# Fitting an antibody to the quinol monooxygenase YgiN

This site on bacterial YgiN mixes nonpolar strand residues with charges of both signs and a proline-rich loop. The chemical problem is to cover the greasy surface without stranding a charge away from water or a partner.

Target sequence: MKDETKSSGVATTPSPGPTPDPAPSPGEHPHRGVRVSGRDGAEGPKAFYIHIEALPGKEDQVVRMLEDILGCVEEEPATGPWYAVRYSQTTFGIFEVFPDLAGRQAHVEGGGGDIFRDVERMNALLAYPAHVHRLDVLMSKEVFARR

Starting antibody Fv: VH: QVQLQQSGAELVKPGASVKLSCKASGYNITEEEVYWVKQRPGQGLEWIGEILESFRYRNFNEKFKSKATLTVDKSSSTAYMQLSSLTSEDSAVYYCTREEPLDYWGQGTLVTVSA VL: DIQMTQSPASLSVSVGETVTITCRASENSYKELAWYQQKQGKSPQLLVYAASNLGDGVPSRFSGSGSGTQYSLKINSLQSEDFGSYYCQHSYRKYITFGGGTKLEIK

The predicted pose of the binder on its target:
């Protein structure tokens, strides 16, 4: 999904092609480690959604990577809420919210960002680049106690 | 209007380093990927690497991983590529370009490495 | 690295002819492929992106097509300003690789 993000401000980009790419074999071809898409439009709360596709057999190591990221995030006062989620055996995600661009930038510069910037580690664990989507938060509802 | 203005030609000795600049205007250089491409005389295009400063992200063609260092200075809206331990094989035109597809290109900087 | 095999390496043609340049990837590129034109002494210029979309200001005599591992750039009714080199470029989804280039000489 290269470019709809370059059109800036697109609130509802059509989904990328519906057919998933075939999973590569481990080590067959290096990938760029991380891909960042989207653009920030309005002032206000910001988010990342990060799509993570584990290489077959690396799923437990991906969970450990997510735990490492959580450890970093717990020391970031401007990061929250933060969720690591699992869609399927090999497909995971992170959804995280920040009060503004400065909070999100502090997160990017933190330890969790260092993990995604480690291209060698991302190639060892992921079938595709971790896909970071830059998002504006349009609306939200909180129904749980913060923890 | 988006423009990428590159620094002028360099004549350098083997073993030295050179730092090439790419000044962006018409957009925020930190929010978009900057790519660097090498072209030896009479030869094709070769990707060196990329930088996305807003994410503190850098990625390199393995061939250039120990040759090139990429940085961005926000205040001057300028991307830099430093090439180290220069040899005659580093003599080339070097381009900076923006985004995929690569739709905005600098004019290129000629680097000549001559004993 | 994904290997991009571009052919022909060079081609000598007359104004008014139709030219097809091909690019074969060693693996599926999922239409994440671009074409560039480079005139002597100039920077490359985008012609086609996402296999078939024309870049801004590109004349309609240029067209791109293909899918999977096989892609083509077609130039209908060649003009004298079309001489130069042409490169295919593999997508950002995996990593960036250029084809070896095709030198188009106008006879």
């Amino acid at each position: 999904m290269k470019d709809e993000t370059k059109s800036s401000g697109v609130a509802t980009t059509p989904s990328p092609g519906p057919t998933p790419d075939p999973a590569p074999s481990p080590g067959e071809h290096p990938h760029r480690g991380v891909r960042v898409s989207g653009r920030d439009g309005a002032e206000g709360p910001k988010a990342f959604y990060i799509h993570i596709e584990a290489l077959p057999g690396k799923e437990d190591q991906v969970v450990r990577m997510l735990e490492d990221i959580l450890g970093c995030v717990e020391e970031e006062p401007a990061t929250g809420p933060w969720y690591a989620v699992r869609y399927s055996q090999t497909t995971f995600g992170i959804f995280e919210v920040f009060p503004d661009l400065a909070g999100r930038q502090a997160h990017v510069e933190g330890g969790g960002g260092d993990i995604f910037r480690d291209v060698e580690r991302m190639n060892a664990l992921l079938a595709y680049p971790a896909h970071v989507h830059r998002l504006d938060v349009l609306m939200s509802k909180e129904v749980f106690a913060r923890r | 209007q988006v423009q990428l203005q590159q620094s002028g030609a360099e004549l350098v000795k083997p073993g030295a380093s050179v730092k090439l600049s790419c000044k962006a205007s018409g957009y925020n250089i930190t929010e978009e990927e900057v790519y660097w491409v090498k072209q030896r005389p009479g030869q094709g295009l070769e990707w060196i690497g990329e930088i996305l400063e807003s994410f503190r992200y850098r990625n390199f063609n393995e061939k250039f991983k120990s040759k090139a260092t990429l940085t961005v200075d926000k205040s001057s809206s300028t991307a830099y590529m430093q090439l180290s331990s220069l040899t005659s094989e580093d003599s080339a035109v070097y381009y900076c370009t923006r985004e995929e597809p690569l739709d905005y290109w600098g004019q290129g900087t000629l680097v000549t490495v001559s004993a | 690295d994904i290997q991009m095999t571009q052919s022909p390496a060079s081609l000598s043609v007359s104004v008014g002819e139709t030219v097809t340049i091909t690019c074969r990837a060693s693996e599926n590129s999922y239409k994440e492929l671009a074409w560039y034109q480079q005139k002597q002494g100039k920077s490359p210029q985008l012609l086609v992106y996402a296999a078939s979309n024309l870049g801004d200001g590109v004349p309609s005599r240029f067209s791109g097509s293909g899918s999977g591992t096989q892609y083509s750039l077609k130039i209908n009714s060649l003009q004298s300003e079309d001489f130069g080199s042409y490169y295919c470029q593999h997508s950002y989804r995996k990593y960036i690789t250029f084809g070896g280039g095709t030198k188009l000489e106008i006879k």

Every structure and outcome here comes from computation, with no laboratory measurement behind it. H: and L: mark the antibody's heavy and light chains, each numbered sequentially, while target residues carry no prefix. Each round mutates the parent sequence, the best design so far, which is replaced only when a variant improves on it.

## Round 1

Q: What do H:F55->L, H:R58->L, H:N59->S and L:Y30->A do together?

A: Predicted binding is reduced. In the parent, H:F55 of CDR-H2 nestles among V34, V36, F48, V108 and V132, H:N59 rests on R32, and L:Y30 meets D21. Smaller side chains may cover these surfaces less well, but the variant cannot be placed reliably.

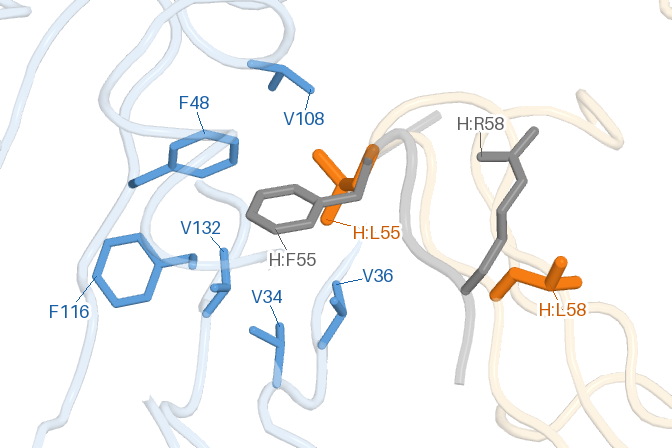
H:F55->L and H:R58->L near V34, V36, F48 and V108, with old side chains gray, new ones orange and target residues blue. These views use one predicted model apiece and draw its polar contacts as dashes; the discussion ignores those that don't recur across predictions.

## Round 2

Q: How does H:F55->K fare alongside H:P101->Y?

A: The variant is a poorer predicted binder, with no dependable pose. H:P101 in CDR-H3 only grazes the target, so suspicion falls on offering a charged lysine to a nonpolar patch.

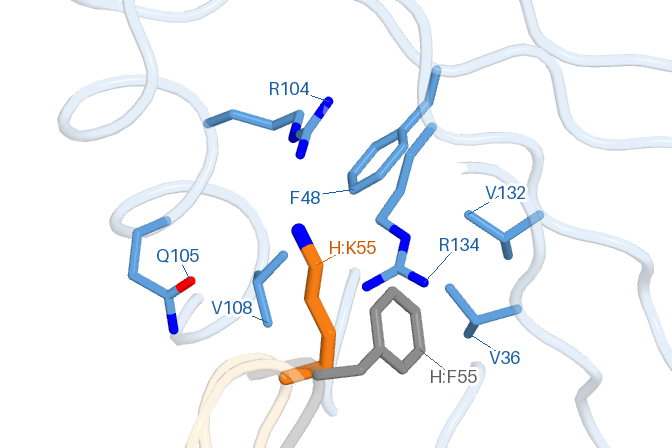
H:F55->K laid onto the parent's pose, near V36, F48, V108 and V132.

## Round 3

Q: What follows from H:Y57->F, H:N59->S and H:P101->L?

A: A predicted loss follows, and the placement becomes uncertain. H:Y57 in the parent touches V34 and hydrogen-bonds to the R32 backbone. Phenylalanine keeps the ring but lacks the hydroxyl, which may be part of the cost.

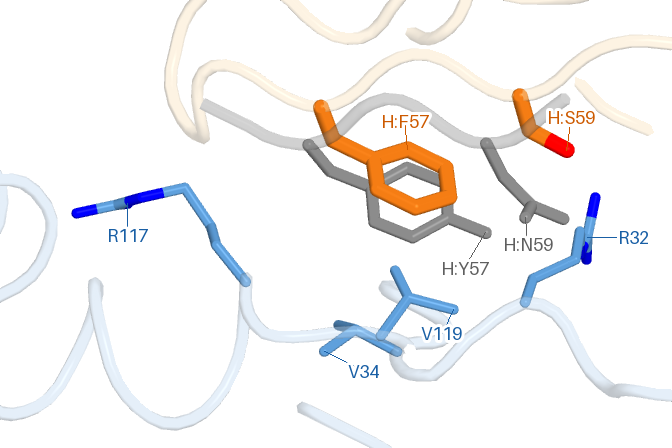
H:Y57->F and H:N59->S near R32, V34, R117 and V119.

## Round 4

Q: What happens with H:E50->Q, H:S54->L and H:R56->Y, all in CDR-H2?

A: The design is less likely to bind, by the model. The parent's salt bridges from H:E50 to R32 and from H:R56 to E109 need charges that the replacements lack. That plausibly matters, though no trustworthy pose emerges.

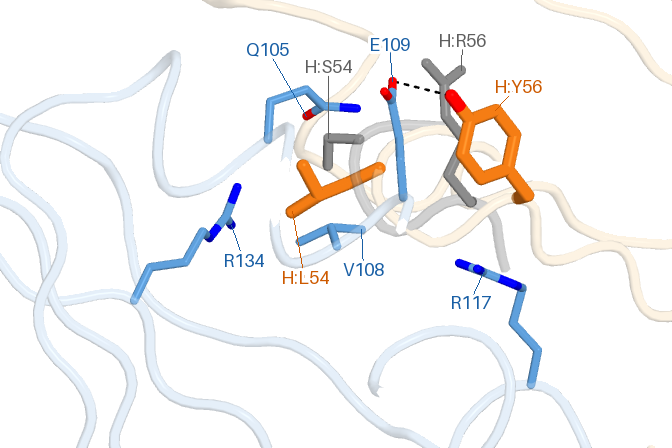
H:R56->Y and H:S54->L near Q105, E109 and R117.

## Round 5

Q: How do L:Y92->A and L:R93->Y in CDR-L3 turn out?

A: Predicted binding is improved, and both mutations carry forward. The old residues scarcely reach the target. In a shifted pose, L:Y93 lies against P24 and H29, L:Y30 reaches P24, and framework residue L:I2 meets H29. An aromatic face probably suits these proline and histidine rings, though the alanine may contribute too.

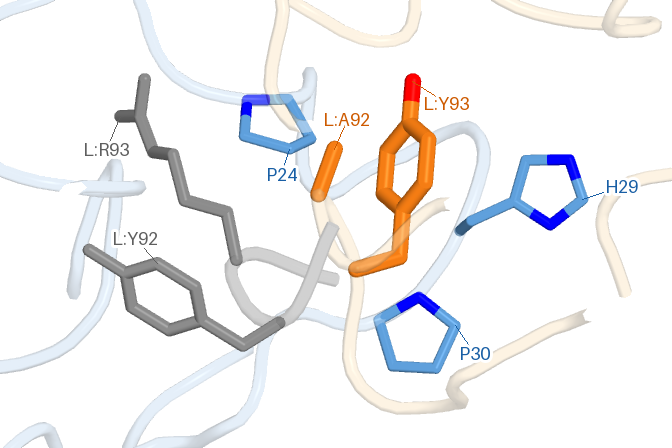
L:R93->Y and L:Y92->A near P24, H29 and P30, with the parent laid onto the new pose.

## Round 6

Q: What about H:Y57->N, L:E27->D, L:A50->G and L:D56->E?

A: The predicted loss is large. H:N57 lacks the tyrosine's bond to R32, and the shorter L:D27 only brushes H29. As the antibody moves, L:I2 and L:Y93 also leave H29. The other mutations, in CDR-L2, have no lasting contact before or after.

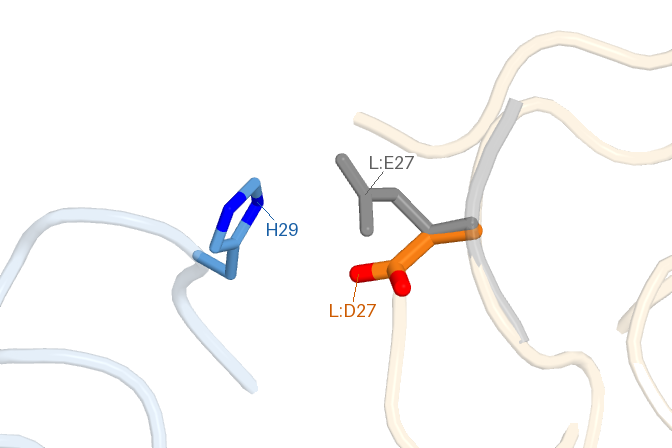
L:E27->D beside H29, with the parent laid onto the new pose.

## Round 7

Q: Where do H:Y35->Q, H:N59->S and L:Y93->T lead?

A: They give a far poorer predicted binder, without a reliable pose. Both heavy-chain positions only skim R32 in the parent, so losing the L:Y93 ring against P24 and H29 is a reasonable suspect.

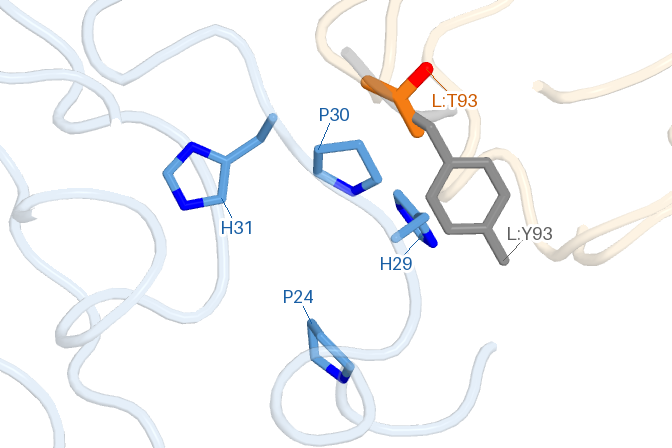
L:Y93->T near P24, H29, P30 and H31.

## Round 8

Q: What is the effect of H:S54->Y with H:Y104->H?

A: The pair is predicted to diminish binding. H:Y54 trades serine's hydrogen bonds with Q105 and R134 for one with R104, and presses against V36, F48 and R134. Meanwhile H:F55 leaves V132 and L:Y93 leaves P24, suggesting that added bulk disturbs the wider fit. H:H104, like the tyrosine it replaces, makes no consistent contact.

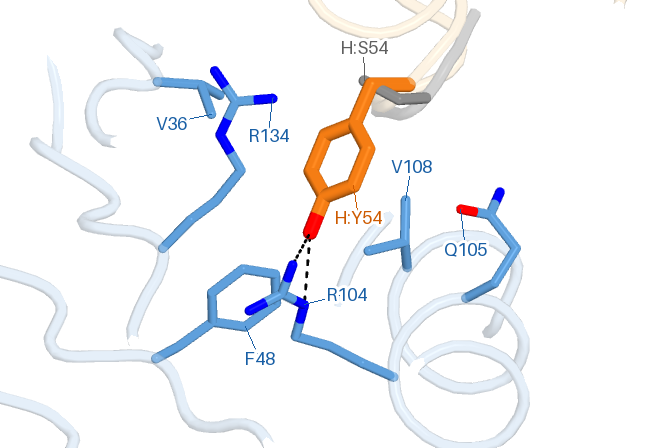
H:S54->Y near V36, F48, R104, Q105 and R134.

## Round 9

Q: How do H:E33->A, H:L52->F and H:P101->Y compare with the parent?

A: They bring a predicted gain and enter the parent sequence. H:F52 keeps the contact with V36 using a larger side chain, H:Y101 grazes S8, and H:A33 gives up salt bridges to K6 and R32. In the adjusted pose, H:E32 pairs with R134, and H:F55 exchanges V34 and V132 for F48. The new fit apparently outweighs the lost bridges, but no single mutation can claim the credit.

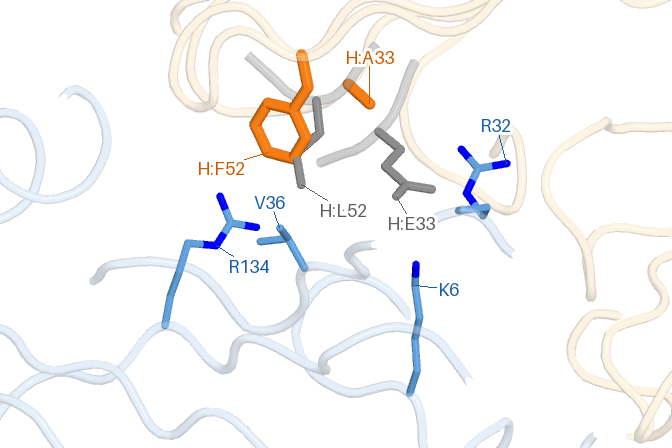
H:L52->F and H:E33->A near K6, R32, V36 and R134.

## Round 10

Q: What comes of L:Y30->F, L:Y93->F and L:I96->D?

A: Binding is less likely, by the model. Although L:D96 forms a salt bridge with R32, L:F30 loses P24, and L:F93 moves from H29 to Y128 and P129. The tyrosine hydroxyls may help hold the light chain on the loop, or the new charge may pull it elsewhere.

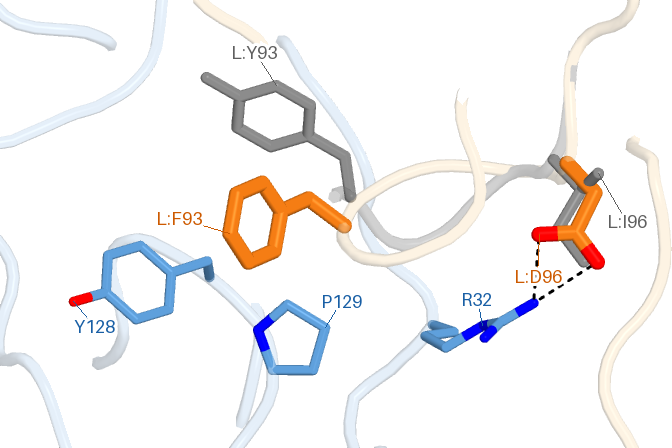
L:Y93->F and L:I96->D near R32, Y128 and P129, with the parent laid onto the new pose.

## Round 11

Q: What do the aspartates of H:E32->D, H:R56->D and L:N28->D bring?

A: Predicted binding is sharply reduced. H:D32 keeps the bridges to R39 and R134, and L:N28 has little contact to lose. The likelier cause is H:D56, which forfeits arginine's bridge to the acidic E109 and most of its contact with R117.

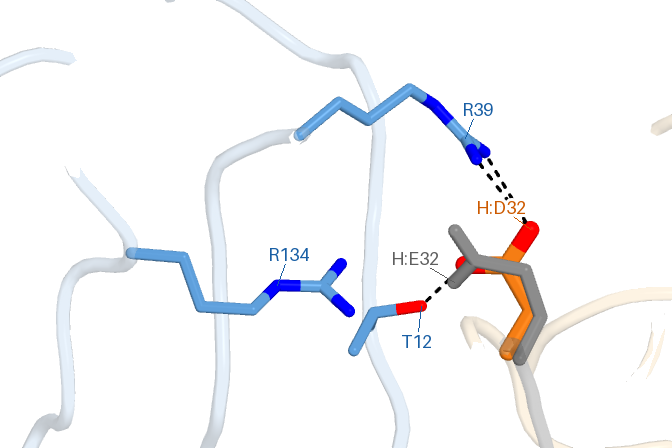
H:E32->D near T12, R39 and R134.

## Round 12

Q: How does the set H:E31->K, H:S54->D, H:L102->F and L:K94->R perform?

A: It is predicted to boost binding and becomes the parent sequence. L:R94 keeps lysine's hold on P30 and H31 and also lies against R32 and V119, perhaps thanks to its broad guanidinium group. L:Y93 regains P24 and bonds to R32 through its backbone. H:K31 and H:D54 retain backbone hydrogen bonds to R134 and Q105, respectively, while H:F102 stays off the target.

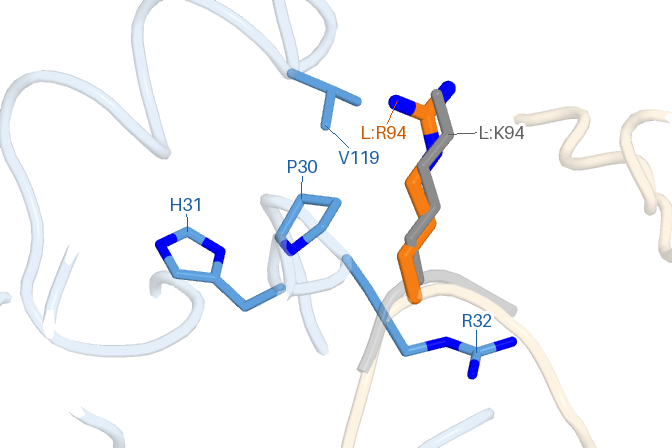
L:K94->R near P30, H31, R32 and V119.

## Round 13

Q: What results from H:E50->V plus H:E100->Y?

A: The result is a much poorer predicted binder. Valine cannot replace the H:E50 salt bridge to R32, and H:Y100 gives up glutamate's contact with S8 to skim R32. Removing acids beside this arginine seems costly.

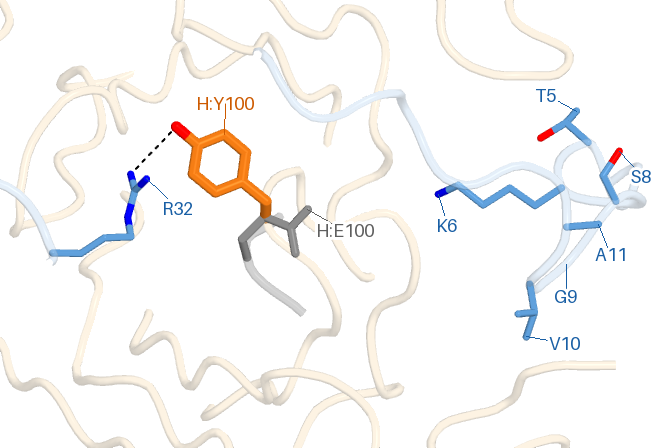
H:E100->Y near K6, S8 and R32.

## Round 14

Q: How do H:Y57->W, L:Y93->R and L:R94->I play out?

A: They cause a large predicted loss. H:W57 leans on R117 instead of bonding to R32. Both CDR-L3 residues abandon the loop around H29 for Y128, and L:R93 lands near R35, where like charges probably repel.

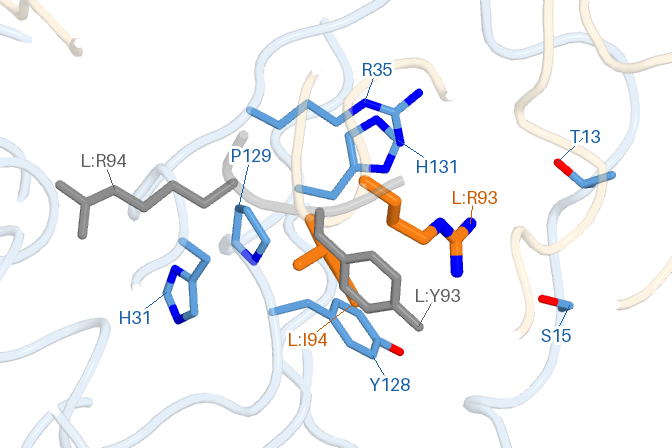
L:R94->I and L:Y93->R near H31, R35 and Y128, with the parent laid onto the new pose.

## Round 15

Q: What happens after H:R56->S, H:E99->T, L:N28->E and L:K31->R?

A: Predicted binding is reduced. H:S56 still touches R117 but has no bridge to E109, and H:T99 loses glutamate's contact with K6. Neither light-chain position engages the target, which points toward the heavy-chain mutations.

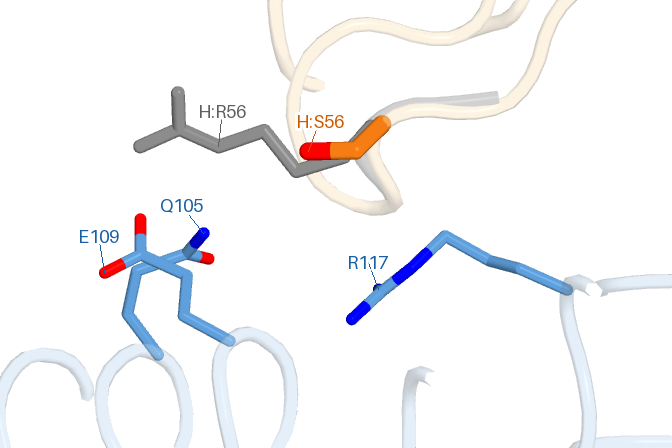
H:R56->S near Q105, E109 and R117.

## Round 16

Q: What do H:Y35->R, H:F55->I and L:S91->R yield?

A: This design is far less likely to bind, by the model, and its placement is unresolved. Isoleucine removes the ring that sits against V36, F48, V108 and R134. Both new arginines replace residues bordering R32, so repulsion may contribute.

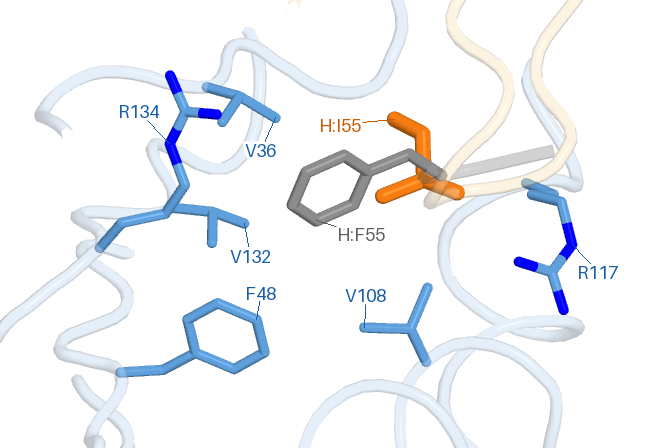
H:F55->I laid onto the parent's pose, near V36, F48, V108 and R134.

## What this target wants

The round 12 design is the best overall and a far better predicted binder than the start. It combines the mutations of rounds 5, 9 and 12.

Final sequence: VH: QVQLQQSGAELVKPGASVKLSCKASGYNITKEAVYWVKQRPGQGLEWIGEIFEDFRYRNFNEKFKSKATLTVDKSSSTAYMQLSSLTSEDSAVYYCTREEYFDYWGQGTLVTVSA VL: DIQMTQSPASLSVSVGETVTITCRASENSYKELAWYQQKQGKSPQLLVYAASNLGDGVPSRFSGSGSGTQYSLKINSLQSEDFGSYYCQHSAYRYITFGGGTKLEIK

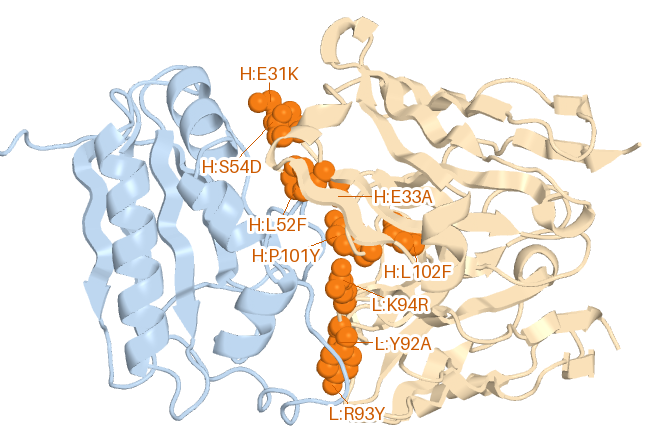
The whole final complex, with the target pale blue, the antibody pale orange and side chains that differ from the start as orange spheres.

Because mutations always come in groups, preferences at single positions are inferences. The predictions favor aromatic side chains on the nonpolar patch, with H:F55 against V36, F48 and V108, and H:F52 on V36. Around them, they favor complementary charges: H:E50 for R32, H:R56 for E109, H:E32 for R134 and H:D103 for K6. Along the proline-rich loop, they favor the rings of L:Y30 and L:Y93, the long side chain of L:R94, and a hydrogen bond from H:Y57 to the R32 backbone.

Designs fare worse in prediction when they replace H:F55, H:Y57 or L:Y93, remove the charge of H:E50 or H:R56, or put a bulky residue where H:D54 sits. Avoid gaining a local contact at the price of pulling the light chain away from P24 and H29.